# Mutating a nanobody against a Maribacter TonB-dependent receptor

The target is a TonB-dependent receptor from Maribacter, possibly a single domain of it: MKQLLFVFLFVVFYNVSAQSNGVLSGKVLDAEIYNEPLLMASLSLKGTPWKAQTNFNGNFEITEVTPGRYTLQISFLGYETVEVPVEIKDGERLDVLQSLKAKSLPTLPASVVSAKEDYATDSQISGFKK

The starting nanobody, numbered sequentially rather than by an antibody scheme: QVQLVETGGGSVQAGDSLTLSCAASERIDSLNVIGWYRQVPGKEREPVAALVRGRDSTNYADSVEGRFTISRDNAKNTMYLRMSSLKPEDTAVYYCAALLRINPDYYFEYWGQGTQVTVSS

All structures and binding changes here are computed by a structure prediction model, not measured.

## CDR2 and its neighbouring loops

Q: What happens when the starting nanobody receives V52T and S57T in CDR2 and D105P in CDR3?

A: The mutant is predicted to be deleterious. Binder V52 originally rests against target L39, while binder S57 and D105 have no lasting contacts. Threonine adds a hydroxyl beside that leucine and proline restricts the backbone, but the mutant cannot be placed reliably on the target, and no one mutation can be blamed.

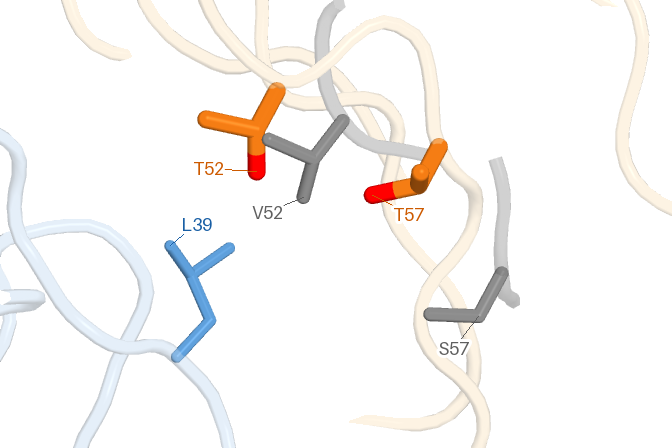
V52T and S57T are shown with target L39, with old side chains in gray, new ones in orange and target residues in blue. Throughout, dashed lines are the polar contacts of just the one model drawn; the description keeps to bonds found in a majority of the models.

Q: How does V33A in CDR1 fare on its own?

A: It is predicted to be deleterious. Binder V33 touches two hydrophobic target residues, L39 and F56, and with alanine the binding geometry becomes uncertain. Removing two methyl groups probably costs packing that the starting design depends on.

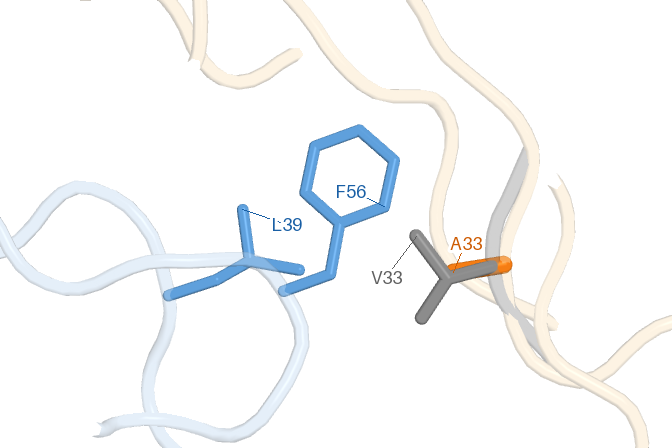
V33A is overlaid on the earlier pose beside target L39 and F56.

Q: What is the effect of pairing L99T with E109S in CDR3?

A: The pair is predicted to be deleterious. Binder L99 lies against target F56, and binder E109 hydrogen-bonds to target N57. Both replacements are shorter and may not reach as well, though there is no dependable model of the complex to confirm this.

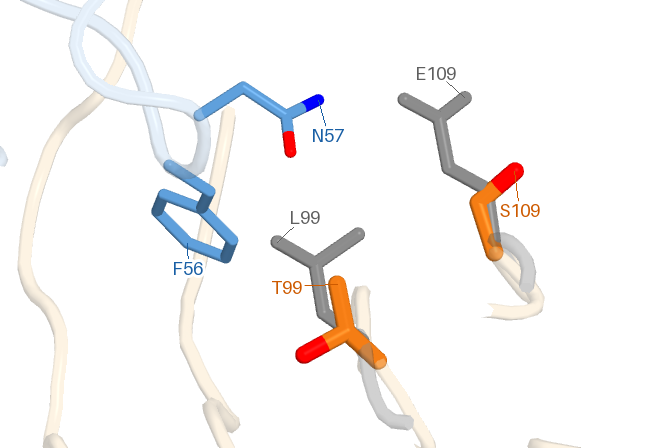
L99T and E109S are superimposed on the earlier pose with target F56 and N57.

Q: What follows from G35K in CDR1 together with L99G and R101W in CDR3?

A: This combination is predicted to be deleterious. Beforehand, binder G35 grazes target F56, binder L99 sits against the same ring, and binder R101 meets target P37. The mutant has no convincing placement. A charge near the ring, the missing leucine side chain or the bulky tryptophan could each contribute.

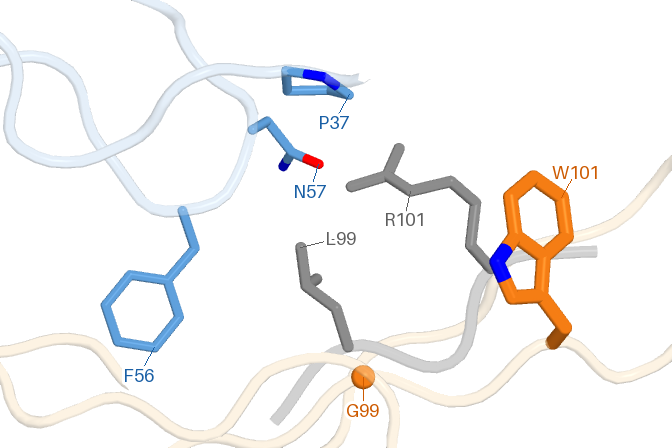
R101W and L99G are overlaid on the earlier pose with target P37, F56 and N57.

Q: How does the nanobody respond to V33I and G35W in CDR1 plus R55L in CDR2?

A: Together they are predicted to be deleterious. Leucine cannot keep the salt bridge from binder R55 to target D30. The larger residues at binder positions 33 and 35 may also crowd target F56, but the mutant's pose is too uncertain to tell.

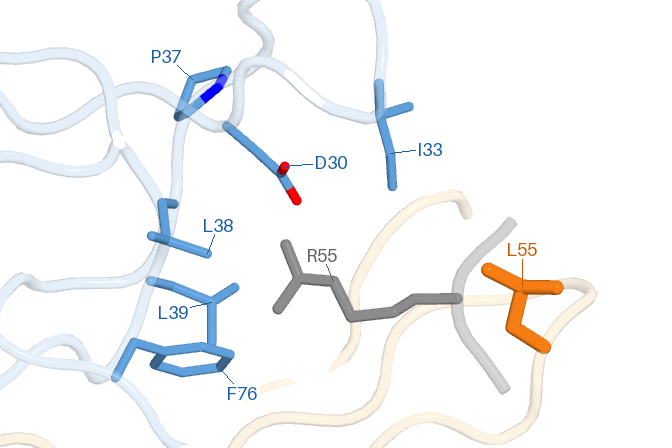
R55L is laid onto the earlier pose among target residues including D30, P37 and L38.

## Binder position 52 and target L39

Q: What does the single mutation V52F do?

A: It is predicted to be deleterious. The valine's contact with target L39 gives way to a complex that cannot be modelled with confidence. Phenylalanine is hydrophobic too, so the likely difficulty is its size or shape.

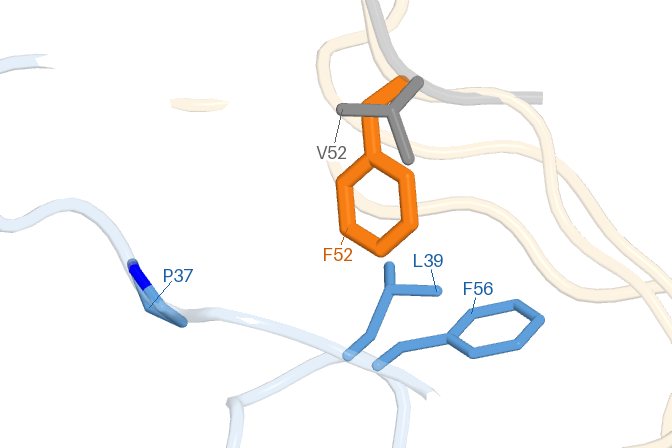
V52F is superimposed on the earlier pose near target P37, L39 and F56.

Q: What does the single mutation V52D do?

A: It is predicted to be strongly beneficial, and this mutant becomes the best design so far. Aspartate keeps the contact with target L39, and the differences appear elsewhere. Binder R55 now lies against target D30 and L38 and hydrogen-bonds to the backbone of target P37. Binder E44 also no longer sits near the like-charged target E61.

Aspartate is not a natural partner for leucine, so the benefit may be indirect. A small, negative side chain could help position binder R55 in a way that valine, threonine and phenylalanine do not.

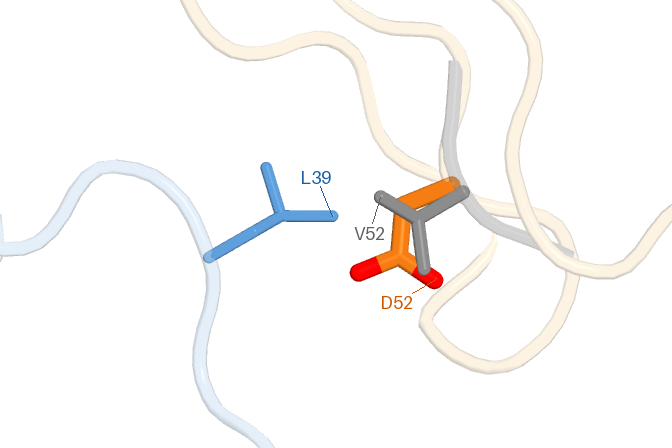
V52D is shown beside target L39, with the old binder laid onto the new pose.

## The loops facing target E36, F56 and N57

Q: With D52 carried forward, what comes of G54A in CDR2 and L99T in CDR3?

A: The mutant is predicted to be strongly deleterious. In the best design so far, binder G54 only brushes target I33, and binder L99 leans on target N57. Alanine limits loop flexibility and threonine shortens the reach of position 99, but no reliable pose emerges and this mutant cannot separate the two effects.

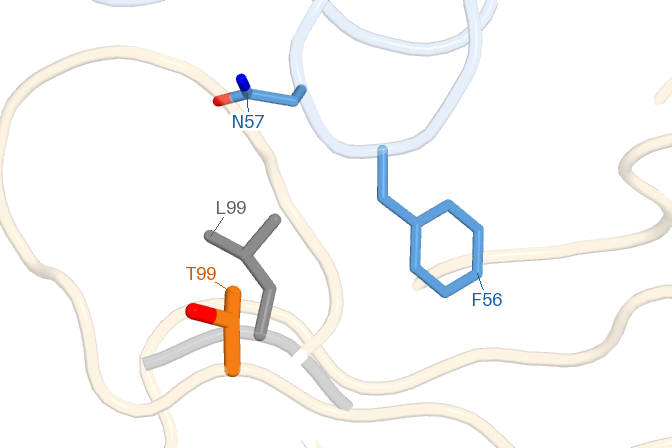
L99T is overlaid on the earlier pose next to target F56 and N57.

Q: What if the D52 design receives V33A and G54A?

A: This pair is predicted to be beneficial, and both mutations are kept. Binder A33 retains target F56 but lets go of target L39, while binder A54 gains a contact with target E36. Binder P47 stops touching target F56, and binder R55 loses its packing against target D30 and I33.

The added methyl group at position 54 may help offset these losses, although neither mutation is isolated here. V33A alone is predicted to harm the starting design, so its effect may depend on the surrounding residues.

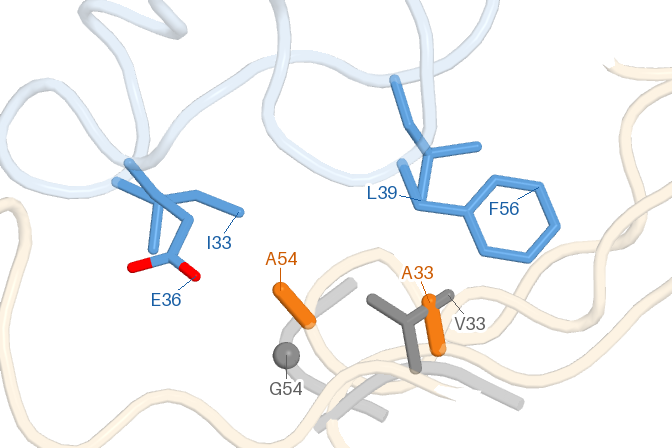
V33A and G54A are shown with target I33, E36, L39 and F56.

Q: Building on A33, D52 and A54, how do L31F in CDR1 and R101G in CDR3 fare?

A: They are predicted to be strongly deleterious. Binder position 31 has no lasting contact before or after. Binder R101 sits near the like-charged target K27, but it also forms a salt bridge with target E36, touches target P37 and hydrogen-bonds to target N57. Glycine does none of this.

The nanobody shifts, so that its A54, N59 and Y107 lose packing against target E36, F76 and N57, respectively. New contacts from binder P47 to target N55 and F56, and from binder Y107 to target P37, apparently do not compensate.

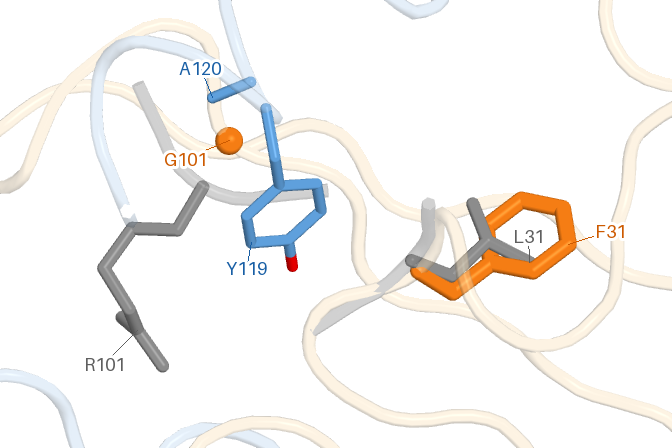
R101G and L31F are shown with target Y119 and A120, with the old binder laid onto the new pose.

Q: What is the effect of L99T alone on the best design so far?

A: It is predicted to be strongly deleterious. Binder L99 contacts both F56 and N57 of the target, and the threonine mutant has no trustworthy placement. In this background, the longer, nonpolar leucine seems to supply packing that threonine cannot.

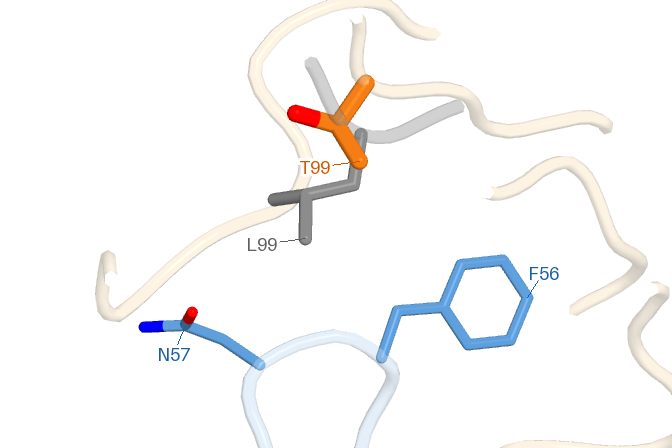
L99T is superimposed on the earlier pose with target F56 and N57.

Q: What happens when L99T, R101G and F108D are made together in CDR3?

A: The trio is predicted to be beneficial, and all three join the best design so far. Binder T99 keeps target F56 but not N57, binder G101 gives up the arginine's contacts, and binder position 108 has no persistent contact in either form.

Binder Y107 trades packing against target N57 for packing and a hydrogen bond with target E36. Binder R55 gains target F76, while binder D62 loses its hydrogen bond to target S42. Glycine and aspartate may let the loop settle differently, with tyrosine replacing arginine as the partner of target E36. The contacts do not fully explain the result, and credit belongs to the combination.

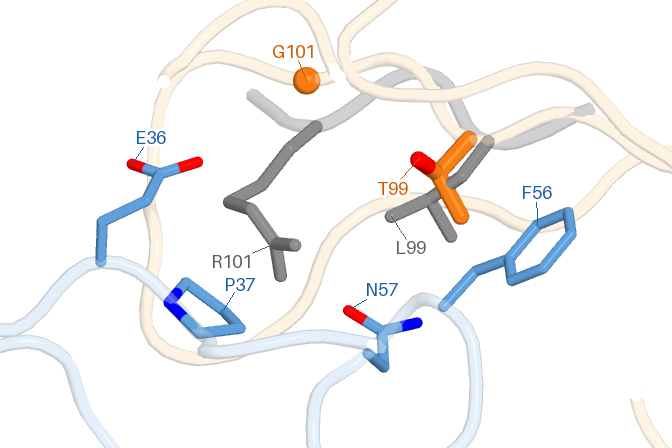
R101G and L99T are shown with target E36, P37, F56 and N57.

## The surroundings of target M40 and F56

Q: On this updated design, what results from G35I in CDR1 and N59K in CDR2?

A: The result is predicted to be strongly deleterious. Binder G35 lies at the edge of target F56, and binder N59 nestles against target L39, M40 and F76. The mutant's pose is unreliable, but isoleucine may crowd target F56, and lysine may be poorly suited to that nonpolar patch.

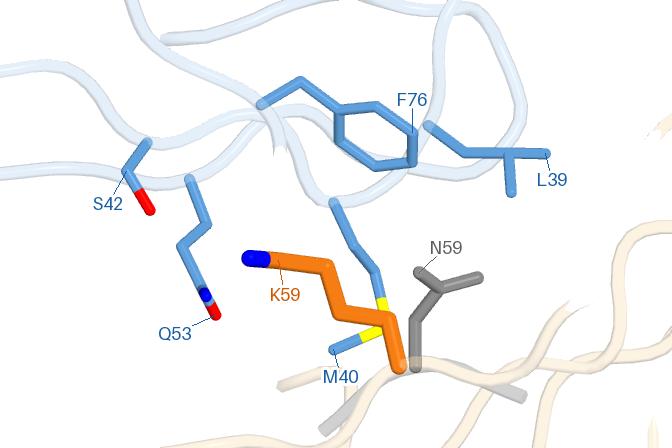
N59K is shown among target L39, M40, S42, Q53 and F76.

Q: How does G35L fare alongside the CDR3 mutation Y106F?

A: This mutant is predicted to be strongly deleterious. Binder Y106 only skims target K27 and N57 and loses just a hydroxyl, whereas leucine adds a whole side chain near target F56. Crowding at binder position 35 is the likelier cause, though the mutations are not separated and the complex is not confidently modelled.

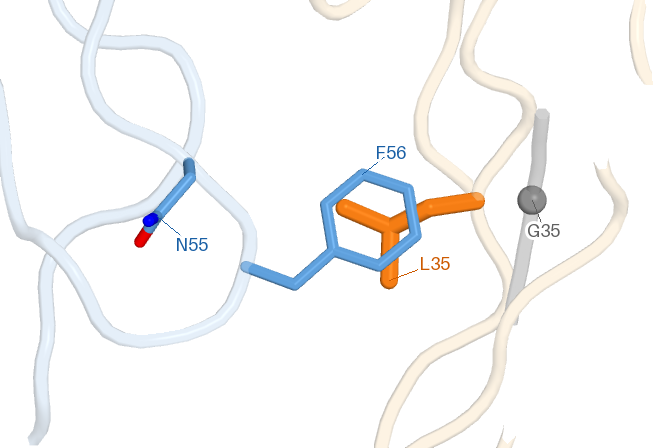
G35L is overlaid on the earlier pose beside target N55 and F56.

Q: What do A33V in CDR1 and A97P and Y107F in CDR3 do together?

A: They are predicted to be strongly deleterious. Binder A33 and A97 both touch target F56. Binder Y107 lies against target E36 and P37, hydrogen-bonds to that glutamate and makes a backbone hydrogen bond with target N57. Phenylalanine lacks the hydroxyl for bonding to glutamate, while valine and proline may disturb the fit around target F56. With no credible pose for the mutant, the cause stays open.

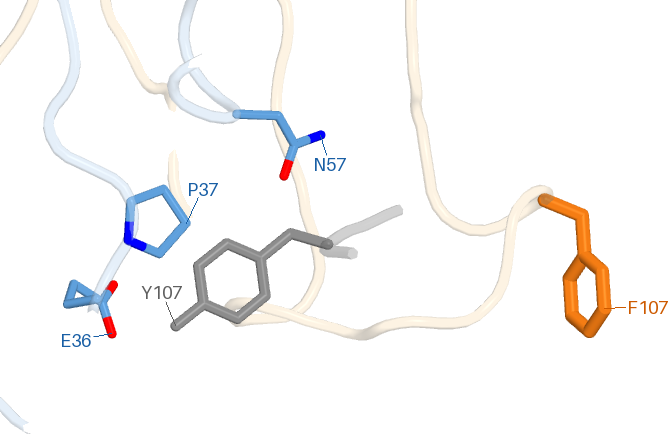
Y107F is laid onto the earlier pose with target E36, P37 and N57.

## The whole interface

The overall best design carries V33A, V52D, G54A, L99T, R101G and F108D. Its interface is modelled with confidence, and the set is predicted to be strongly beneficial relative to the start.

Its sequence: QVQLVETGGGSVQAGDSLTLSCAASERIDSLNAIGWYRQVPGKEREPVAALDRARDSTNYADSVEGRFTISRDNAKNTMYLRMSSLKPEDTAVYYCAATLGINPDYYDEYWGQGTQVTVSS

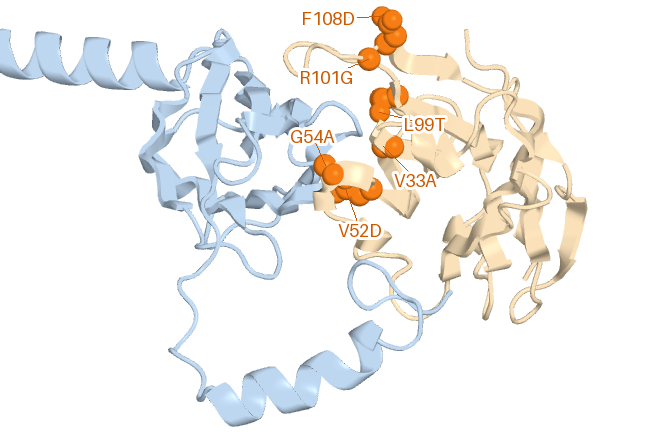
The final complex shows the target in pale blue and the binder in pale orange, with side chains that differ from the start as orange spheres.

The predictions favor a binder that surrounds target F56 with small side chains: A33, A50, A97 and T99. Binder Y37, in the framework, adds packing and a hydrogen bond to that phenylalanine's backbone. Nearby, binder N59 covers target L39, M40 and F76, and binder P47 also meets target M40.

In CDR2 they favor aspartate at position 52, the only mutation predicted to help on its own, along with an arginine at 55 that reaches target D30 and the backbone of target P37. In CDR3 they favor hydrogen-bonding side chains, with binder Y107 serving target E36 and binder E109 serving target N57.

The predictions argue against an aromatic residue at binder position 52. They also disfavor large side chains at 35 and replacing binder R55, N59 or Y107, although that evidence comes only from combined mutations. A33, T99 and G101 are each favored only in particular combinations, so they are best transferred to another design together with their partners.